Designing a minibinder against the transcriptional regulator SarZ

The target is the HTH-type transcriptional regulator SarZ from Latilactobacillus.

Target sequence: MVDRMMSFFEELQRLDNAWRALNQLTKEYEISFEQFMLLKRISLEKRITPTALSDELKISRPAVSRKINQLYRNEYLNKIRSFENEDQRIVELEISNKGNRIMAELDKRFDEKIPDIDFPTQKITETVSLLRKISRD

Starting minibinder sequence: SEEIRREIRRIAEEAYRRYGGGLEKQVEEATEEAYSLFKFFVEELGFSPEEALAIVRKLVKYGVLAERLELALELIRKQ

Predicted starting complex, target first:
């Protein structure tokens, strides 16, 4: 019993180490891992709004705005105004050429790093869900 | 009890600061789930409040981590 709980927490610590390794890779490009997630999400579509980023990544609108401004200042993204909605100024985001180069480099490095890091996220999610069910009974 | 709930909320906020995310609703839900686990450990399993809080701290931390990693891996694997 105790040995199984210790094995479970050791597995979770291994995931924290993996998170730290991923975050260290993005730090070399002067962005946080959360800023990387924002850029990656932006790169998957031609254009996206800050509101959609906030909703999909579960990051508050003020925090998205601050991180977008940092990425814009580093020239990793472009801001595009839409003239189709004259009564509401909608600013859309797209990845810049510099941002695309950074994403390509990080994608390669993540591919090299990820095969060495085991991410049993489904097992962990199921375990957390089971513990939550037990606490409710 | 209200003091323990506030401490658990601080733990949830710390986890979201570390791993990202942390909308108010997420923090509220994590706090309530963690507080339920805390009560279960103390009231049903007989743990001391200190022991229960230490366990809950780990569970909150790794629950948030798993959530953020799963989202990140989903993004990384899309092209």
């Amino acid at each position: 019993m105790v040995d199984r709980m210790m094995s479970f927490f050791e597995e979770l610590q291994r995931l924290d180490n993996a998170w730290r390794a991923l975050n260290q890779l993005t730090k070399e490009y002067e962005i946080s891992f959360e800023q990387f997630m924002l850029l990656k999400r932006i790169s998957l579509e031609k254009r996206i709004t800050p509101t959609a980023l906030s909703d999909e990544l579960k990051i508050s609108r003020p925090a998205v705005s601050r991180k977008i401004n940092q990425l814009y200042r580093n020239e990793y993204l472009n801001k595009i105004r839409s003239f189709e909605n004259e009564d509401q100024r909608i600013v859309e985001l797209e990845i810049s050429n510099k941002g695309n180069r950074i994403m390509a480099e990080l994608d390669k490095r993540f591919d090299e790093k990820i095969p060495d890091i085991d991410f049993p996220t489904q097992k962990i999610t199921e375990t957390v869900s089971l513990l939550r069910k037990i606490s409710r009974d | 009890s209200e003091e323990i709930r506030r401490e658990i909320r601080r733990i949830a906020e710390e986890a979201y600061r570390r791993y990202g995310g942390g909308l108010e609703k997420q923090v509220e839900e994590a706090t309530e789930e963690a507080y339920s686990l805390f009560k279960f450990f103390v009231e049903e399993l007989g743990f001391s409040p200190e022991e229960a809080l230490a366990i809950v701290r780990k569970l909150v931390k790794y629950g948030v981590l798993a959530e953020r990693l799963e989202l990140a891996l989903e993004l990384i694997r899309k092209q």

All structures here are computed, as is every judgment of whether a substitution strengthens, weakens or preserves binding; nothing has been measured.

The variant carrying Q26->I, S36->N, L59->E and R68->N looks, in the prediction, like a far worse binder than the starting design, which serves as the first template. No reliable complex emerges, so only the old contacts can guide us. Binder L59 rests against target F9 and L131, a greasy setting for a carboxylate. Binder R68 forms a salt bridge with target E34 and a hydrogen bond to the backbone of target L57, which a short, neutral asparagine is unlikely to reproduce. Either change could be costly, but their effects cannot be separated.

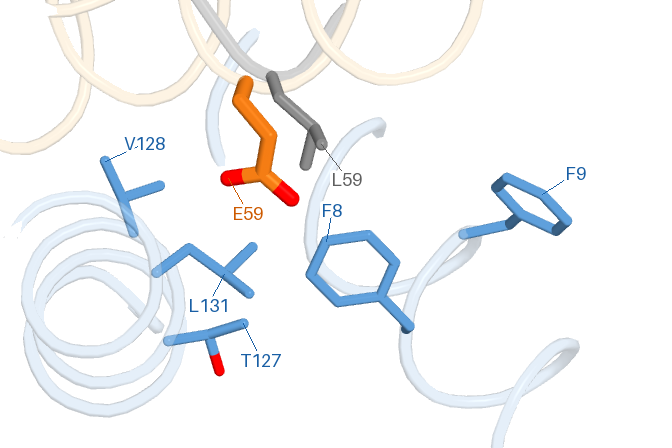
The L59->E site beside target F8, F9, T127, V128 and L131, with the old side chain in gray, the new one in orange and target residues in blue. The close-ups each come from a single predicted structure, whose polar contacts are dashed; the description keeps to bonds found in a majority of the models.

When R18->L, L23->I, L37->H and R68->E are introduced, the predicted complex is far weaker, and its geometry is too uncertain to read. Leucine cannot keep the salt bridge from binder R18 to target D16, and glutamate at position 68 would put a negative charge near target E34. The contacts of binder L23 with the target's K58 loop and of binder L37 with target S135 may also suffer.

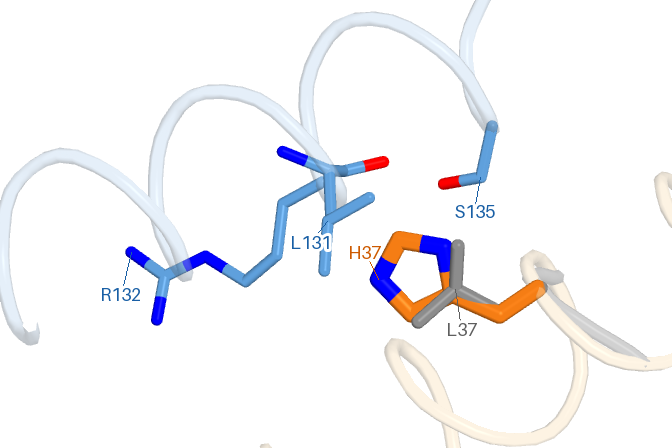
L37->H near target L131, R132 and S135, with the variant laid onto the template's pose.

What S36->N, A66->Y and K78->L produce is tighter predicted binding. Binder S36 only grazes target S135, whereas the longer asparagine packs against it and hydrogen-bonds to its backbone. In the binder's third helix, A66 touches target I124, while the tyrosine reaches P120. Leucine at position 78 keeps the lysine's contact with target L44 and plausibly suits that nonpolar partner better. Binder E33 also gains a salt bridge to target R136. The gain belongs to the three substitutions jointly, and this variant becomes the template.

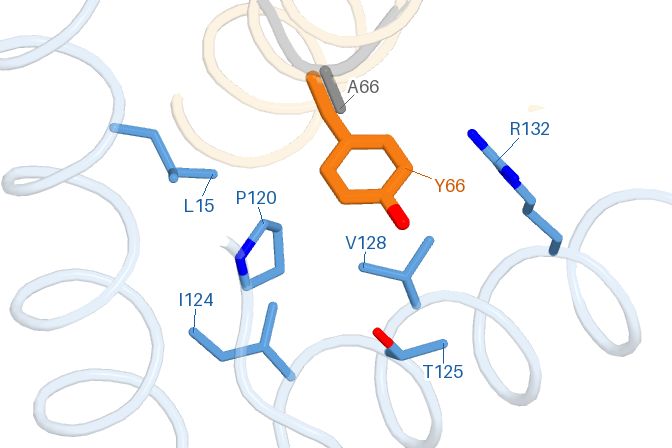
A66->Y among target L15, P120, I124, T125, V128 and R132.

The variant with E33->R, L37->N, Y66->I and A72->Y is computed to be a worse binder than the template. Reversing the charge at binder position 33 replaces the salt bridge to target R136 with a likely repulsion from R132. Binder N37 largely gives up the leucine's packing on target L131, I134 and S135, and I66 meets target L15 and V128 instead of P120. Binder Y72 keeps the alanine's partners, target F33 and M37, and adds a hydrogen bond to E34, but a new bond does not ensure a net gain.

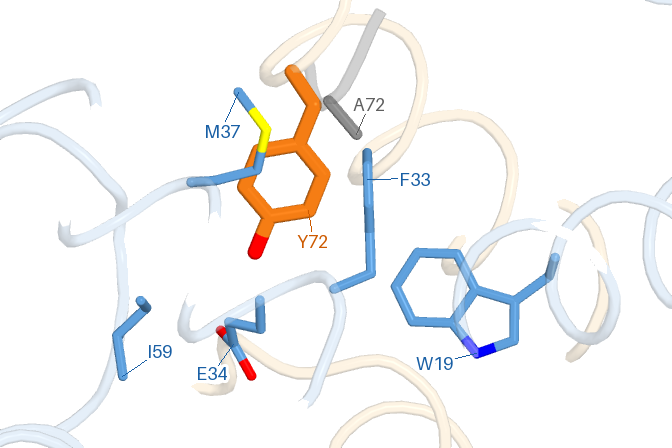
A72->Y beside target W19, F33, E34, M37 and I59.

With G21->V, L73->I and Q79->N in place, the modelled complex is weaker. The contacts do not explain this. Binder V21 packs on target S60 and A63 and makes a backbone hydrogen bond with S60, I73 still touches target F119, and N79 hydrogen-bonds to target K40. One possibility is that the binder's loop needs a backbone shape that glycine adopts more easily than valine.

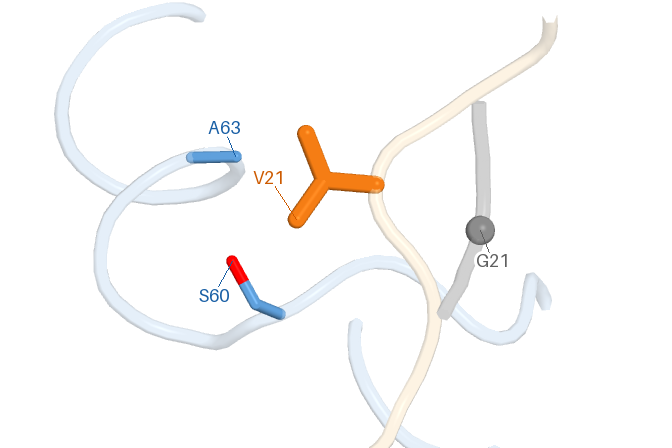
G21->V near target S60 and A63, with the old binder laid onto the new pose.

The single substitution L71->F produces weaker predicted binding. The phenylalanine lies against the same target residues as the leucine, M37 and L57, but nearby binder L75 loses target R41 and I76 loses target F110. Binder E33 also stops packing on target R136. The larger, rigid ring may shift the end of the third helix out of its best position.

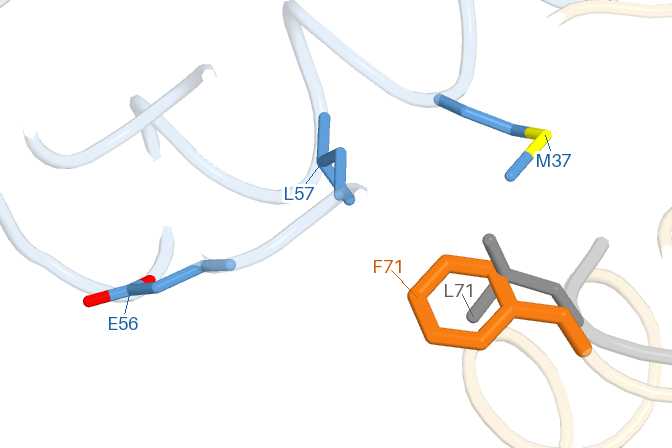
L71->F against target M37, E56 and L57.

The combination of L23->S, Q26->F, E33->D and Y62->E looks like a worse binder in the model. Binder Y62 packs on target F9, L12 and Q13 and hydrogen-bonds to Q13, while glutamate retains only L12. Binder S23 loses the leucine's contact with target K58. F26 and D33 keep their main partners, target K58 and R136, and binder E67 gains a salt bridge to target K58. Lost nonpolar packing is a reasonable explanation for the decline.

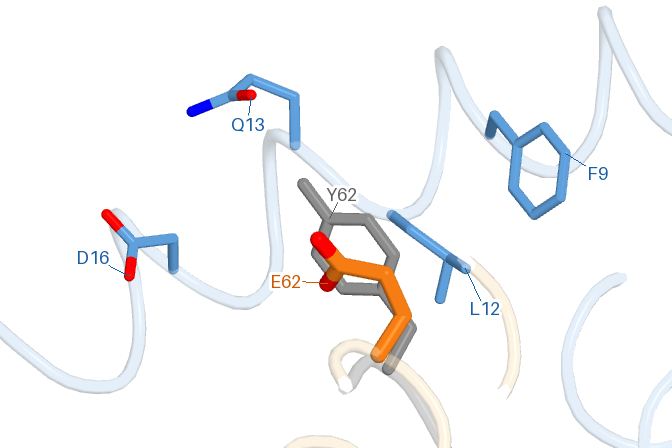
Y62->E beside target F9, L12, Q13 and D16.

When F40->Y is introduced, the predicted complex is about as tight as before. Both rings pack on target I134, and the added hydroxyl finds no partner on the target. Binder E33 loses its packing on target R136 with no evident overall cost. The template keeps F40.

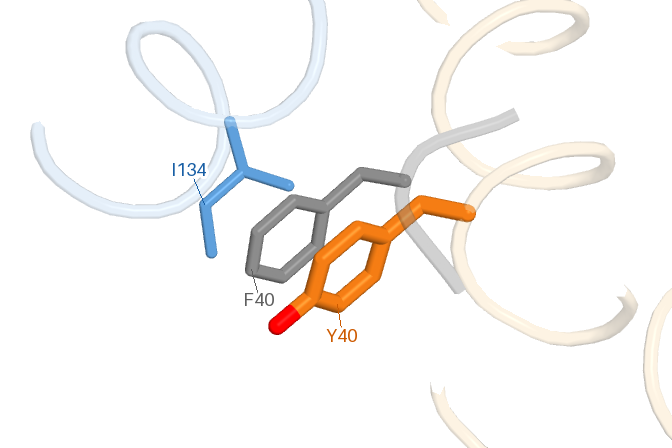
F40->Y next to target I134.

What E33->L, L37->G, Y62->T and L65->F produce is far weaker predicted binding, with no dependable placement of the binder. The substitutions remove the charge that pairs with target R136, strip away the side chain that covers target L131 and I134, and shrink the aromatic residue beside target F9 and L12. They also put a bulkier group where binder L65 fits against target L15, D16 and W19. Glycine may additionally destabilize the binder's second helix.

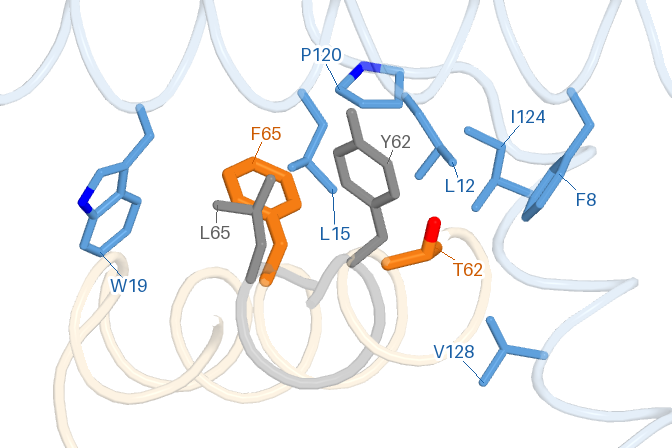
L65->F and Y62->T with target F8, L12, L15, W19, P120, I124 and V128.

The variant with E33->M, L59->A, Y62->F and E70->T is predicted to be a better binder than the template. Binder F62 gives up the tyrosine's hydrogen bond to target Q13 and settles among target F8, E11, L12, L15, I124, T127 and V128. Without a hydroxyl to satisfy, the ring can presumably enter this largely nonpolar pocket, and the small A59, which loses the leucine's packing on target F9 and L131, may make room for it. Binder M33 trades the salt bridge to target R136 for packing on R132 and a backbone hydrogen bond to S135, while T70 only brushes target F119. No one substitution can be credited, and all four pass into the new template.

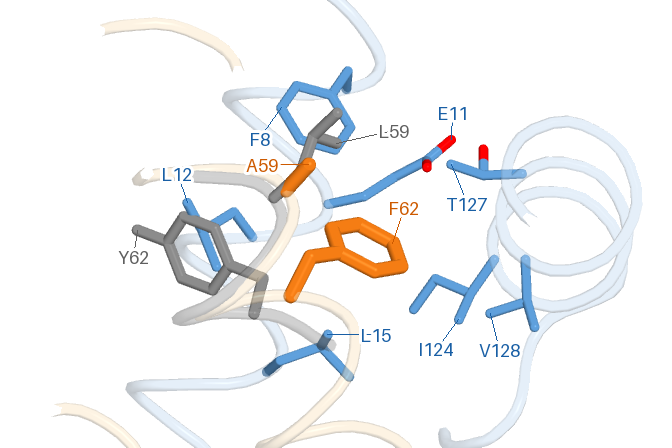
Y62->F and L59->A with target F8, E11, L12, L15, I124, T127 and V128.

Introducing L71->R makes the computed complex far weaker. The arginine leaves the leucine's partners, target M37 and L57, and lies against target K58. A new hydrogen bond from binder R68 to the backbone of target K58 does not compensate. Taken with the phenylalanine result, this suggests that position 71 needs a nonpolar side chain of moderate size.

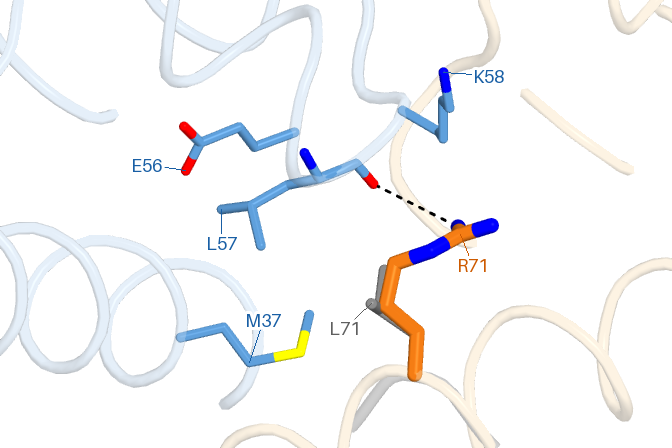
L71->R near target M37, E56, L57 and K58.

L69->E produces far weaker predicted binding. Binder L69 sits among target L15, A18, W19 and F119. The glutamate keeps these neighbors except A18 and even registers a hydrogen bond to the backbone of W19, but it has no positive partner there. The likely penalty is the cost of taking a charged group out of water and burying it.

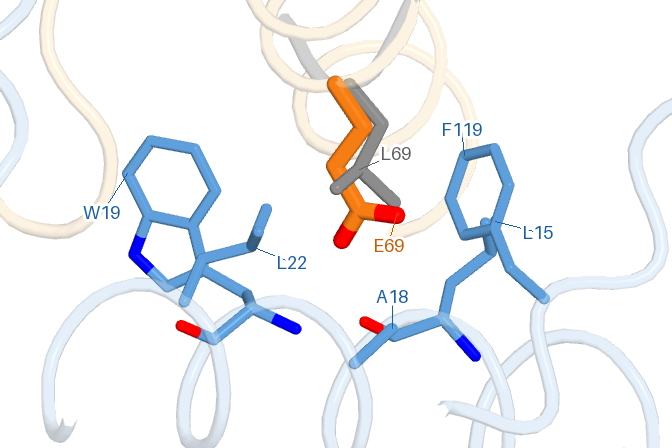
L69->E among target L15, A18, W19, L22 and F119.

The variant bearing L37->E, K61->L and L71->F looks like a far worse binder by computation. Binder E37 leaves target I134 for V128 and a salt bridge with R132, while binder M33 loses its hold on target R132 and S135, suggesting that the second helix has shifted. L61 makes less contact with target L12 than the lysine does. F71 again touches target M37 and L57; since it was unfavorable alone in an earlier template, it probably contributes here too.

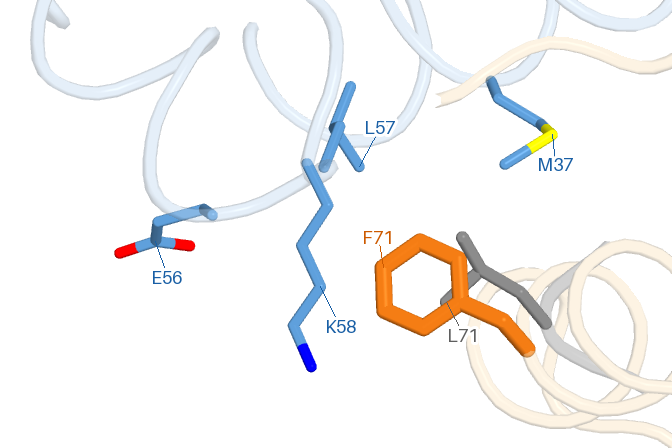
L71->F beside target M37, E56, L57 and K58.

When R68->Q is introduced, the modelled complex is far weaker. Glutamine still packs on target W19 but loses the hydrogen bond to the backbone of target L57, and binder L71 comes away from target M37 and L57. The long arginine thus appears to fasten this part of the helix to the target. This agrees with the poor predictions for the earlier variants containing asparagine or glutamate here.

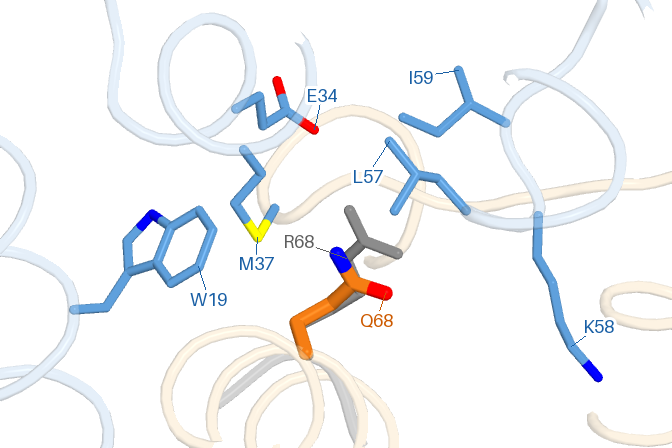
R68->Q with target W19, E34, M37, L57, K58 and I59.

Together, F62->R, L65->D and R68->I produce far weaker predicted binding, and no credible pose is found. Charges replace the ring in the pocket around target L12 and I124 and the leucine against target L15 and W19. Binder D65 would also lie near the like charge of target D16, and isoleucine cannot supply the arginine's hydrogen bond. Any of these could account for the result.

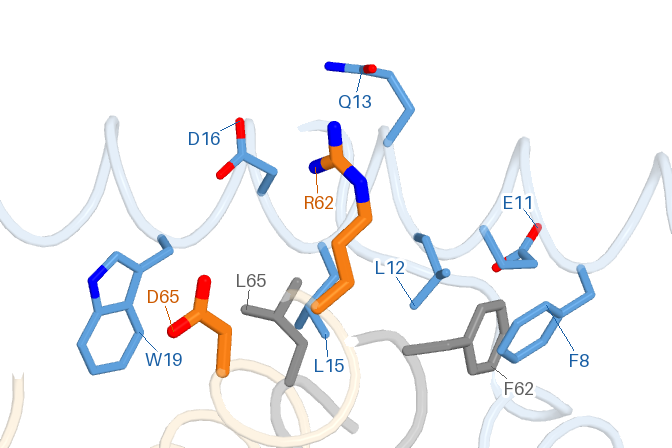
F62->R and L65->D with target F8, E11, L12, Q13, L15, D16 and W19.

The L65->K, L69->Y and L71->M variant is expected to be a far worse binder than the template. Binder K65 gains a salt bridge to target D16, but both it and Y69 lose contact with target W19, the tyrosine turning toward P120. M71 preserves the contacts with target M37 and L57. Hydrogen bonds from binder Y19 to target D16 and from binder G22 to target K58 also disappear. The new ion pair seems a poor exchange for close packing around the tryptophan.

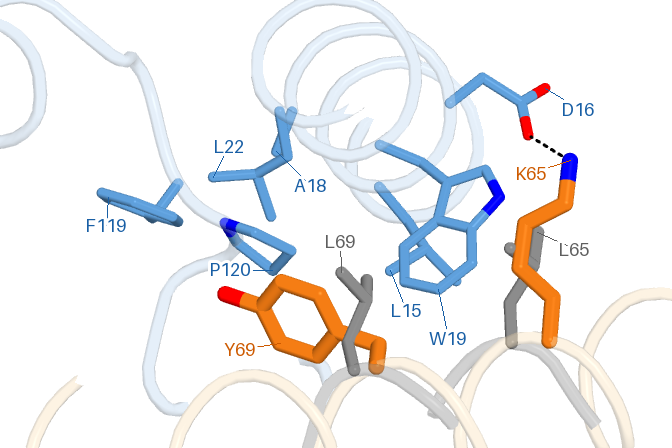
L69->Y and L65->K with target L15, D16, A18, W19, L22, F119 and P120.

When G63->L is introduced, the predicted complex is tighter. The glycine makes no lasting contact with the target, whereas leucine packs on target V128 and L131. Binder A59 also gains target L131 and binder L37 regains target S135, although M33 loses its backbone hydrogen bond. The leucine probably fills an empty nonpolar space, and it also favors a helix more than glycine does. This variant becomes the template.

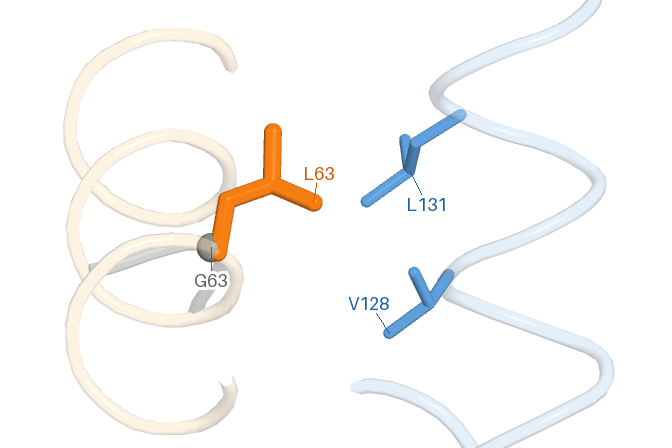
G63->L against target V128 and L131.

What G20->P, Y66->F and L73->A produce is far weaker predicted binding. Binder P20 packs on target E34, but the neighboring G21 loses its backbone hydrogen bond to that residue, perhaps because proline constrains the loop. Binder F66 keeps target I124 and V128 while exchanging F119 for P120 and T125. A73 still touches target F119 but no longer reaches L22, and binder A72 loses target M37. The loss cannot be assigned to one site, and the template stands.

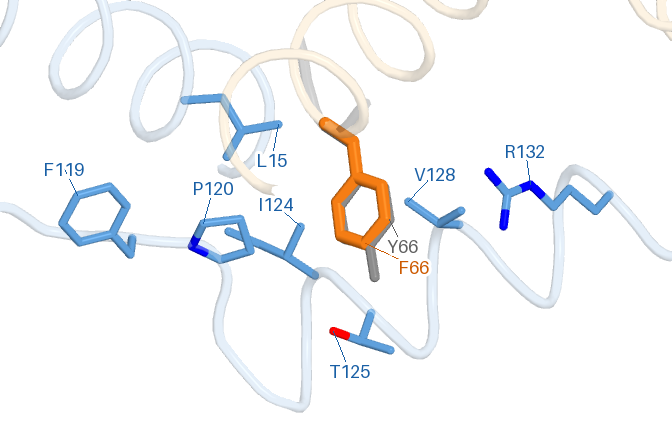
Y66->F among target L15, F119, P120, I124, T125, V128 and R132.

The best design is therefore the G63->L template, which also carries E33->M, S36->N, L59->A, Y62->F, A66->Y, E70->T and K78->L. It has a confidently modelled interface and is predicted to bind far better than the starting design.

Final sequence: SEEIRREIRRIAEEAYRRYGGGLEKQVEEATEMAYNLFKFFVEELGFSPEEALAIVRKAVKFLVLYERLTLALELIRLQ

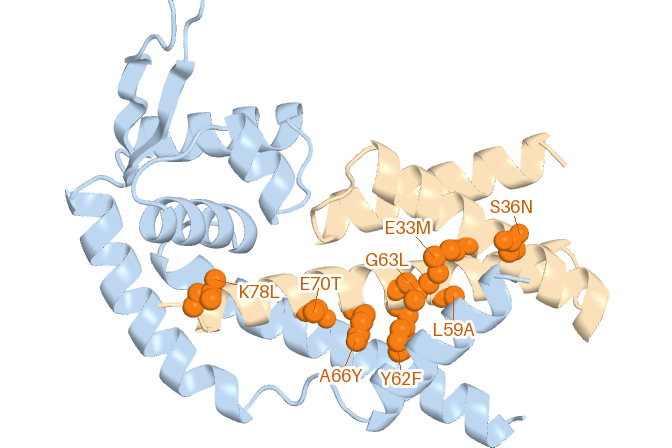
The whole final complex, with the target in pale blue, the binder in pale orange and the side chains that differ from the start as orange spheres.

The predictions favor a binder whose third helix lays a nonpolar face along SarZ. Single substitutions give the clearest guidance: leucine at binder position 63 against target V128 and L131, leucine at 69 against target L15, W19 and F119, and leucine at 71 against target M37 and L57. Position 68 favors arginine, which in the final model packs on target W19, pairs with E34 and hydrogen-bonds to the backbone of L57.

Evidence from combined substitutions is less direct. It favors phenylalanine at binder position 62, accompanied by a small residue at 59, for the pocket lined by target F8, L12, L15, I124 and V128. It also supports leucine at 65 against target W19, tyrosine at 66 near target F119 and I124, and leucine at 78 against target L44. On the second helix, binder M33, N36 and L37 cover the target's C-terminal end, and position 40 accepts either phenylalanine or tyrosine against target I134.

The predictions argue against charges at binder positions 69 and 71, and probably at 62 and 65, against an aromatic ring at 71, and against replacing R68. More tentatively, they favor keeping the loop glycines at 20 and 21. Against this target, a new hydrogen bond or salt bridge seldom appears to repay the loss of well-fitted nonpolar packing.